The target was a bacterial DUF904 domain-containing protein.

Target sequence: MFSASDRRNVEKASQTANLLVQDLQGLVKSDNPLLADIALEILQQAAQIEQRLNRIEAITREGENTA

Starting minibinder sequence: MSDDEKKELANLLIQLLALLLQLAISLQKVAKDKNGDDTKIIKEIVKVMKNLKKHLLSIATSVADDADSDDAKKEAIKIGKSIDKVLKEVEKEV

Predicted starting complex, target first:
Amino acid sequence: MFSASDRRNVEKASQTANLLVQDLQGLVKSDNPLLADIALEILQQAAQIEQRLNRIEAITREGENTA
Amino acid sequence: MSDDEKKELANLLIQLLALLLQLAISLQKVAKDKNGDDTKIIKEIVKVMKNLKKHLLSIATSVADDADSDDAKKEAIKIGKSIDKVLKEVEKEV
Repeated sequence: MFSASDRRNVEKASQTANLLVQDLQGLVKSDNPLLADIALEILQQAAQIEQRLNRIEAITREGENTA
Repeated sequence: MSDDEKKELANLLIQLLALLLQLAISLQKVAKDKNGDDTKIIKEIVKVMKNLKKHLLSIATSVADDADSDDAKKEAIKIGKSIDKVLKEVEKEV
């Protein structure tokens, strides 16, 4: 069961992770190959964490009417 | 959420902070080796990273407090301070 505080924290975490992923996606396209390579490596890890946060967020929405 | 689930959420946020630290350290290496046009993009990245660190740390400490996890809160703060230190050094290079 999830409190309103839990839902807000999960939503904020998911939104912030998405912003990081978007920024890293932009860096992957950088003309600087060292920045692009670094961004790509970190992007893979950040995207995995974002996916987990997205699943937690979805569960908090679906579980609102669960005792 | 159970306390264990709140600790998992805090740990995911700590992992994101650790990735920001990794990015900051890598950015520092690039800043030391680069001149010219890369300075502008590096400054923009530093600004974005400061904002993301601020949000991640705020959420992580809030979740860690809710979970009564002093260890998670201390770790989040420690990583946040490390990010600030590295980004400060990046700003010196550019």

All structures and outcomes were computed rather than measured, with each effect judged by comparing modelled interfaces.

## Variant 1: L12V

Leu12, in the binder's first helix, lay against the target's Ile49, Arg52 and Leu53. Introducing L12V was predicted to lower binding, and the starting design remained the baseline. Valine kept the other contacts but lost Ile49, probably because it was too short to span this largely nonpolar patch.

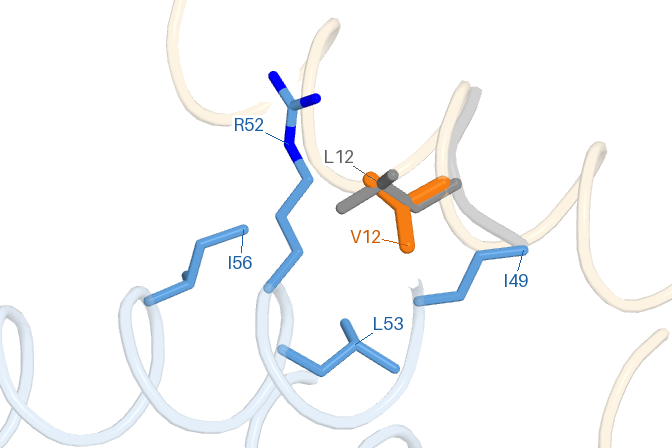
L12V beside target Ile49, Arg52, Leu53 and Ile56, with the old side chain gray, the new one orange and target residues blue. Dashes in these pictures mark polar contacts in a single prediction; the text counts only contacts that most of the models share.

## Variant 2: S26A

Further along that helix, Ser26 rested on the target's Ile38. Our model estimated that S26A boosted binding, making this variant the baseline. Alanine met the same partner, and likely suited it better because isoleucine's side chain offers a hydroxyl no hydrogen bond.

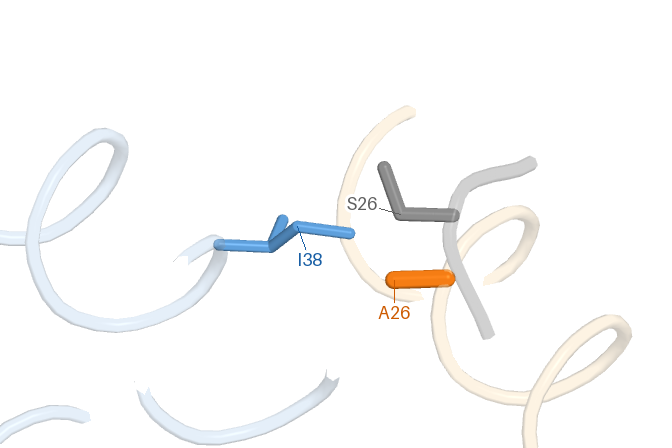
S26A beside target Ile38.

## Variant 3: L16F

Leu16 sat against the target's Ala17 and Ile49. The binder was altered by L16F, and its predicted grip loosened. The ring also reached target Thr16, Leu20 and Leu53, but binder Leu13 lost target Ala13 and binder Leu23 lost target Leu27. The extra bulk may have disturbed the surrounding fit, and leucine was retained.

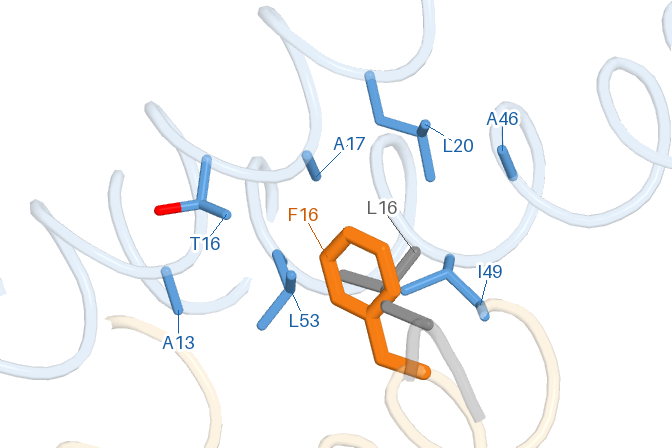
L16F among target Thr16, Ala17, Leu20, Ile49 and Leu53.

## Variant 4: E5Q+L16P+L19F

Binder Glu5 had no lasting partner, Leu16 met target Ala17 and Ile49, and Leu19 met target Ile42, Gln45 and Ala46. With E5Q+L16P+L19F, predicted affinity fell sharply, and the baseline stood. The binder adopted a different pose, with Pro16 against target Arg52 and Phe19 against target Gln48, Ile49 and Arg52. Proline disrupts helices, making it a plausible but unproven cause.

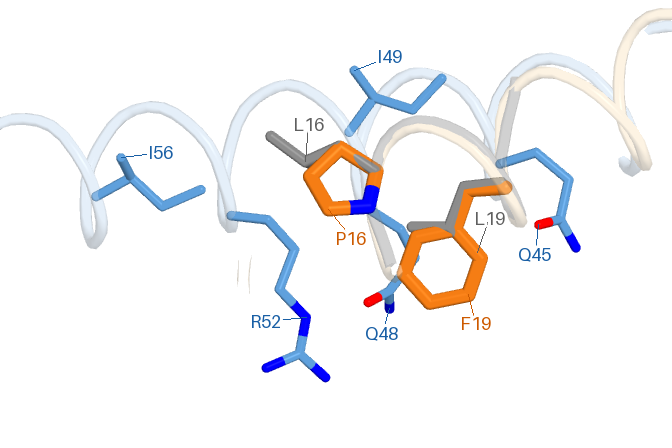
L16P and L19F near target Gln48, Ile49 and Arg52, with the old binder overlaid on the new pose.

## Variant 5: E5D+L9M+Q15L

Binder Glu5 made no stable contact, Leu9 grazed target Asn9, Val10, Ala13 and Leu53, and Gln15 brushed target Ile49. The computed effect of E5D+L9M+Q15L was unfavorable for binding, so it was dropped. Met9 settled against target Asn9 and Val10, while Asp5 skimmed target Ile56 and Leu15 still only brushed Ile49. These contacts did not explain the decline.

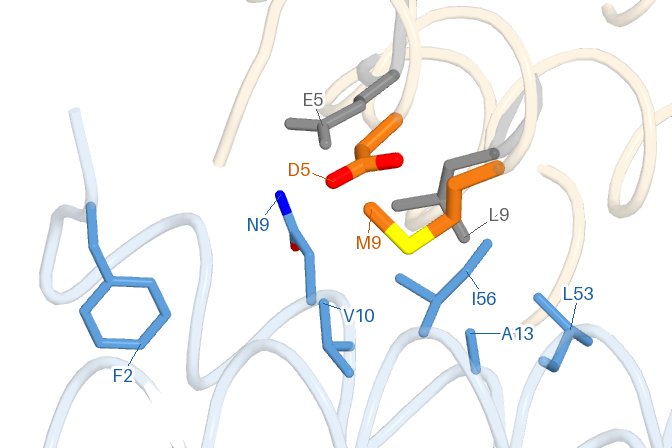
L9M and E5D near target Asn9, Val10 and Ile56.

## Variant 6: E8Q+Q15N+A26Q

Binder Glu8 formed a salt bridge with target Arg52, Gln15 lightly touched target Ile49, and Ala26 lay on target Ile38. Introducing E8Q+Q15N+A26Q was predicted to lower binding, and none was kept. Gln8 lost the bridge, while Asn15 and Gln26 kept their partners. The missing charge pair or a polar amide beside Ile38 could each have been costly.

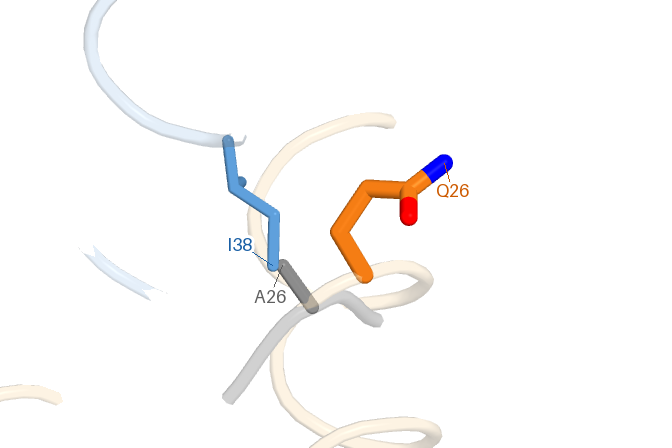
A26Q beside target Ile38.

## Variant 7: L52Y

Leu52, in the binder's second helix, rested on the target's Leu20. Our model estimated that L52Y boosted binding, and it joined S26A in the baseline. Tyrosine lay across target Thr16, Leu19, Leu20 and Asp23, hydrogen bonding to Asp23 and the backbone of Leu19 and Leu20. A broad ring with a polar tip apparently suited this mixed surface.

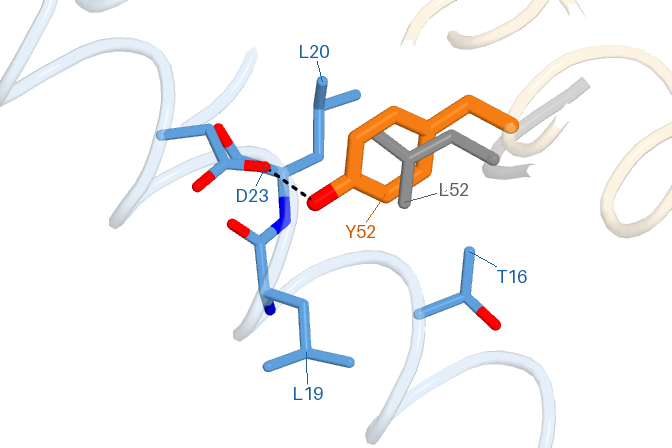
L52Y against target Thr16, Leu19, Leu20 and Asp23.

## Variant 8: L19F+Y52W+I59F

Binder Leu19 contacted target Gln45 and Ala46, Tyr52 held its hydrogen bonds around target Asp23, and Ile59 met target Lys12 and Ala13. The binder was altered by L19F+Y52W+I59F, and its predicted grip loosened greatly, leaving the baseline in place. No reliable bound arrangement emerged. Enlarging all these side chains may have crowded the interface, and tryptophan also lacks tyrosine's hydroxyl.

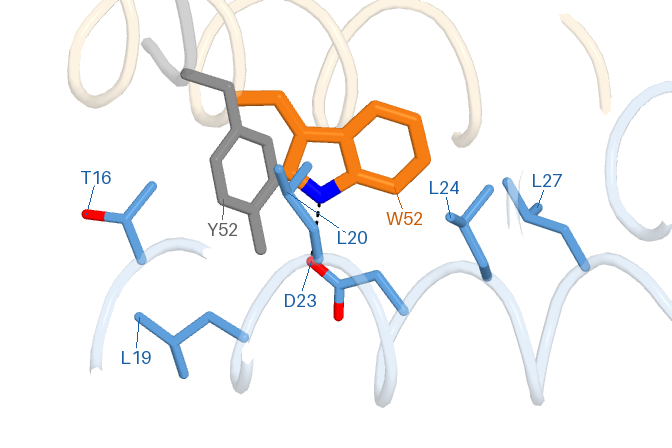
Y52W near target Thr16, Leu19, Leu20 and Asp23.

## Variant 9: Q22R

Binder Gln22 only skimmed the target's Ile42 and Gln45. With Q22R, predicted affinity held about steady, and the baseline was unchanged. Arginine formed a salt bridge with target Glu41 and a hydrogen bond with Gln45. Such bonds may gain little at an interface's edge, where water competes for them.

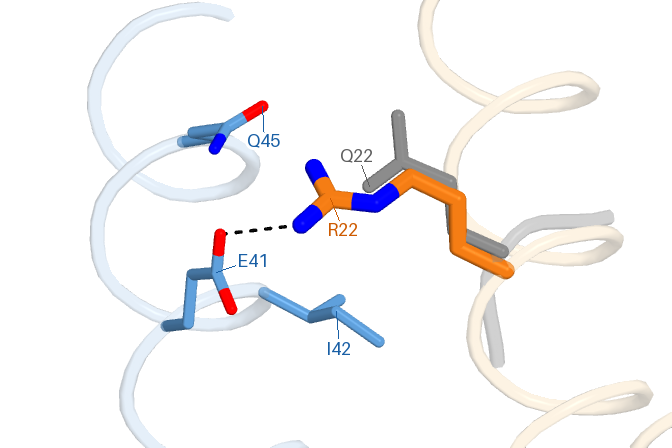
Q22R beside target Glu41, Ile42 and Gln45.

## Variant 10: Q15F

Binder Gln15 leaned on the target's Ile49. The computed effect of Q15F was roughly neutral for binding, so glutamine stayed. Phenylalanine met the same residue and found no further partner, suggesting that this position had little additional surface to cover.

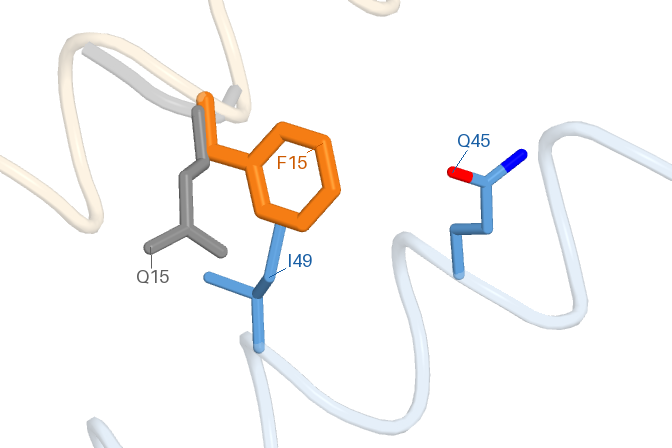
Q15F beside target Gln45 and Ile49.

## Variant 11: I45N

Ile45, in the binder's second helix, pressed against the target's Leu27. Introducing I45N was predicted to leave binding essentially intact, and the baseline stayed. Asparagine only grazed that leucine, but binder Leu27 gained target Leu35 and binder Val30 gained target Asn32, perhaps compensating.

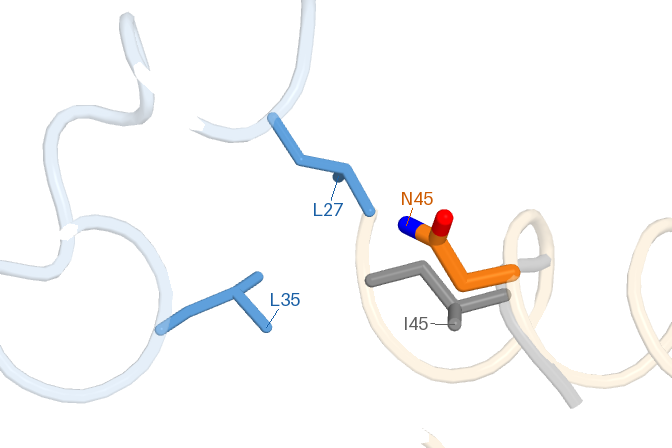
I45N near target Leu27 and Leu35.

## Variant 12: A18K

Ala18, in the binder's first helix, had no regular contact with the target. Our model estimated that A18K did not appreciably change binding, and it was not adopted. Lysine found no partner either, probably because it faced solvent.

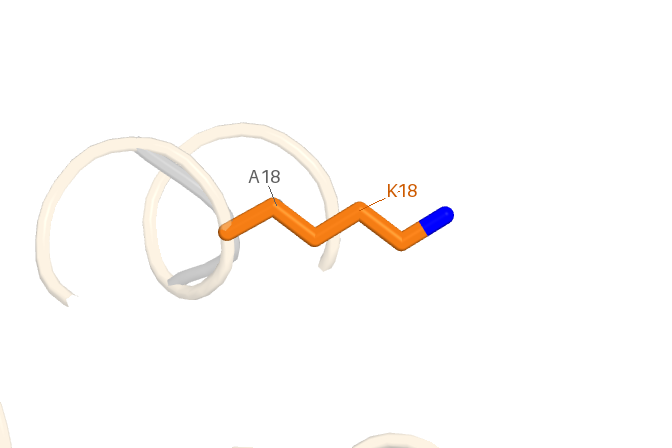
A18K, with no target residue close enough to be drawn.

## Variant 13: L16Y+L19D+Y52K

Binder Leu16 met target Ile49, Leu19 met target Gln45 and Ala46, and Tyr52 lay over target Thr16, Leu19, Leu20 and Asp23. The binder was altered by L16Y+L19D+Y52K, and its predicted grip loosened drastically, so the baseline remained. The model could not place it with confidence. Burying charges, adding bulk at position 16 and removing Tyr52's ring could all have contributed.

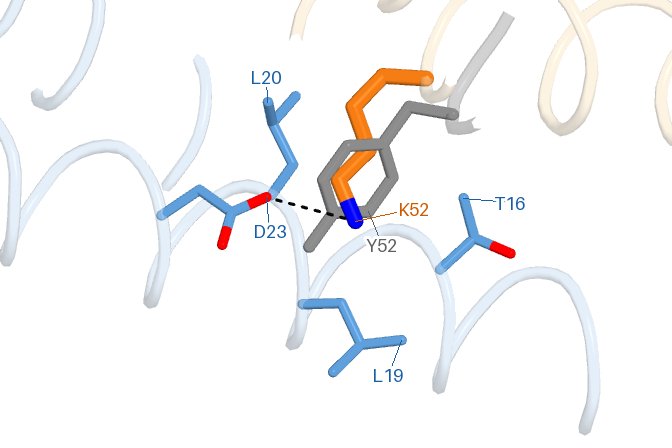
Y52K near target Thr16, Leu19, Leu20 and Asp23.

## Variant 14: D33Q+I41T+I45N

Binder Asp33 and Ile41 had no consistent target partners, while Ile45 rested on target Leu27. With D33Q+I41T+I45N, predicted affinity rose, and all three entered the baseline. Gln33 hydrogen bonded to target Asn32, Thr41 brushed target Leu35, and Asn45 grazed target Leu27. Since I45N alone had been neutral, the gain presumably required one or both of the other replacements. The new hydrogen bond was a candidate, though it was never tested separately.

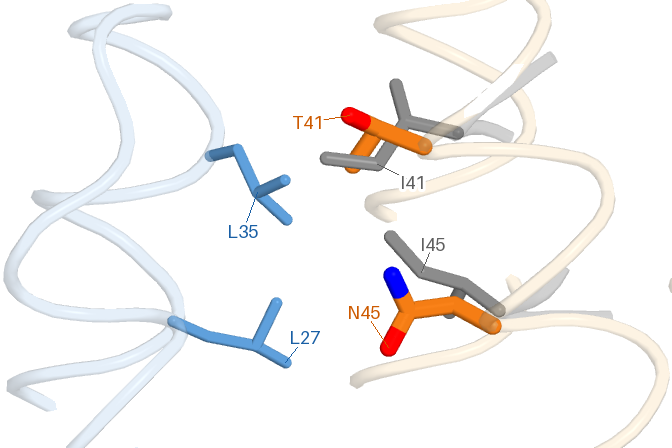
I45N and I41T near target Leu27 and Leu35.

## Variant 15: E5T

Glu5, near the binder's amino terminus, lacked a persistent target contact. The computed effect of E5T was about neutral for binding, and glutamate was kept. Threonine just reached target Ile56, probably too lightly to matter.

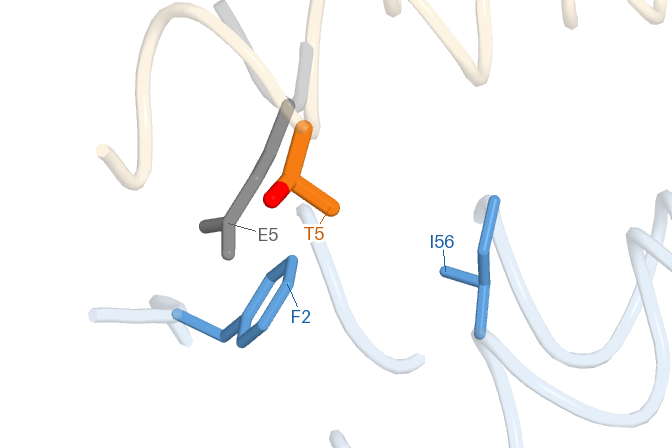
E5T near target Phe2 and Ile56.

## Variant 16: M1S+I59V+V63T

Binder Met1 lay against target Phe2 and Asp6, with a backbone hydrogen bond to the latter. Binder Ile59 met target Asn9, Lys12 and Ala13, and Val63 met Asn9. Introducing M1S+I59V+V63T was predicted to leave binding largely intact, so the baseline held. Ser1 disengaged, Val59 lost Ala13, and Thr63 only skimmed Asn9. However, binder Ser2 and Glu5 reached target Phe2, and binder Lys6 formed a salt bridge with target Asp6, possibly offsetting the losses.

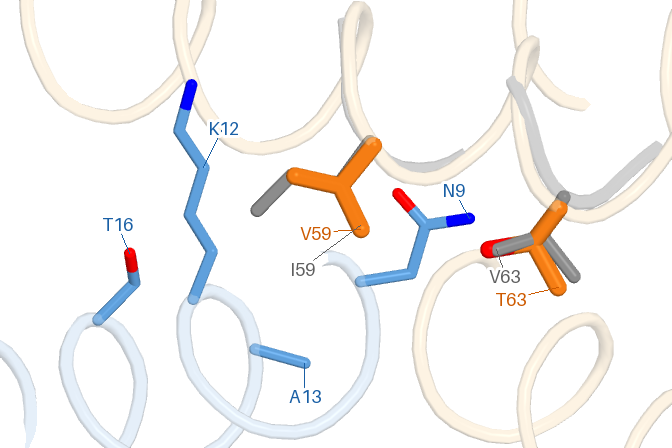
I59V and V63T near target Asn9, Lys12 and Ala13.

## Variant 17: Q33S+T41F+L56E

Binder Gln33 hydrogen bonded to target Asn32, Thr41 brushed target Leu35, and Leu56 rested on target Thr16. Our model estimated that Q33S+T41F+L56E greatly diminished binding, and it was discarded. Ser33 lost the hydrogen bond, Phe41 pressed against target Leu27 and Leu35, and Glu56 stayed on Thr16. A partly buried charge at position 56 may have been expensive, although the lost bond and larger ring could share the blame.

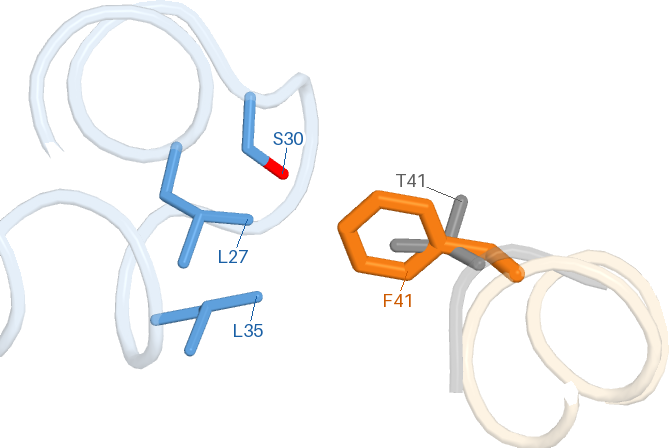
T41F near target Leu27, Ser30 and Leu35.

## Variant 18: L9F+L13E+D38N

Binder Leu9 grazed target Asn9, Val10, Ala13 and Leu53, Leu13 sat on target Ala13, and Asp38 hydrogen bonded to target Asn32. The binder was altered by L9F+L13E+D38N, and its predicted grip loosened, so none was carried forward. Phe9 engaged the same partners more fully, but Glu13 only skimmed target Ala13 and Leu53, and Asn38 lost the hydrogen bond. That loss and a charge facing nonpolar residues may have outweighed any benefit from the ring.

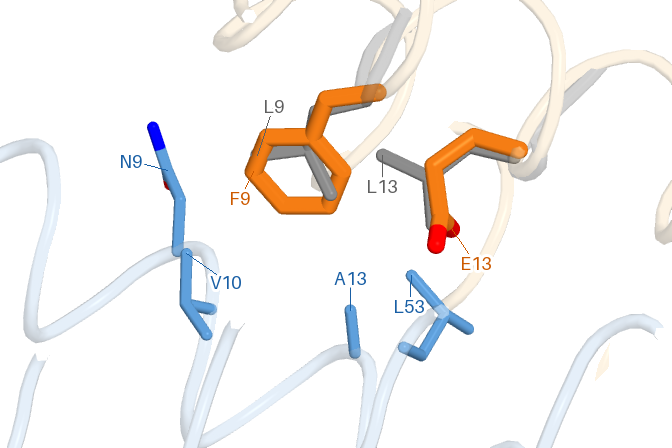
L9F and L13E near target Asn9, Val10, Ala13 and Leu53.

## Variant 19: H55T

Binder His55 lightly touched the target's Thr16. With H55T, predicted affinity held about steady, and histidine stayed. Threonine sat more firmly against Thr16, but this small contact apparently added little.

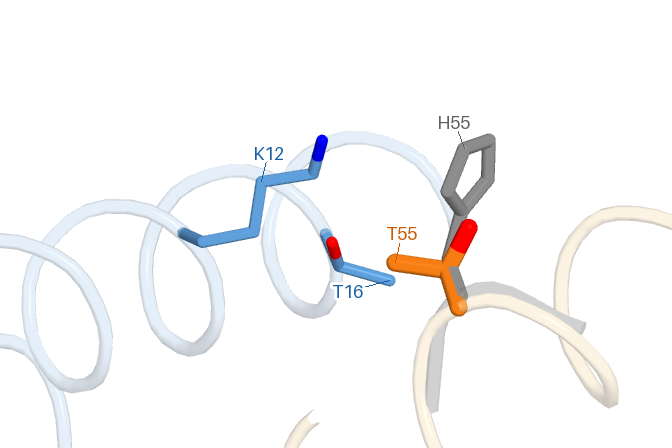
H55T near target Lys12 and Thr16.

## What the predictions favored

The best design was variant 14, carrying S26A+D33Q+I41T+I45N+L52Y, and it was predicted to bind far better than the start, with a confidently modelled interface.

Final sequence: MSDDEKKELANLLIQLLALLLQLAIALQKVAKQKNGDDTKTIKENVKVMKNYKKHLLSIATSVADDADSDDAKKEAIKIGKSIDKVLKEVEKEV

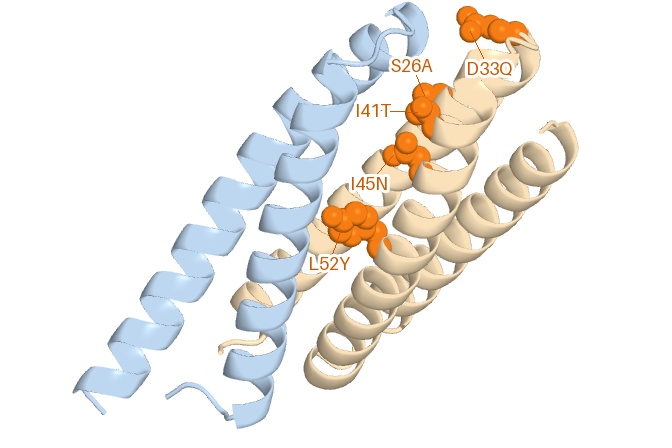
The final complex, with the target pale blue, the binder pale orange and side chains that differ from the start as orange spheres.

Along the binder's first helix, the predictions favored leucines at positions 12, 13, 16, 19 and 23, covering a largely nonpolar stripe that included target Ala13, Leu27, Ile42, Ala46, Ile49 and Leu53. Size mattered in both directions, since valine at 12 and phenylalanine at 16 each lowered predicted binding. Opposite target Ile38, they favored a small nonpolar residue, Ala26.

On the second helix, they favored Tyr52, whose ring and hydroxyl matched the target surface around Leu20 and Asp23, with Leu56 over target Thr16. They also supported keeping binder Glu8 paired with target Arg52, and binder Gln33 and Asp38 hydrogen bonded to target Asn32, although the evidence for these and Leu56 came only from combined replacements.

Single replacements at binder positions 5, 15, 18, 22, 45 and 55 made little predicted difference, and extra contacts alone did not guarantee a gain. The predictions argued against combinations that put proline in the first helix, several larger aromatics in the interface, or charges in place of its leucines.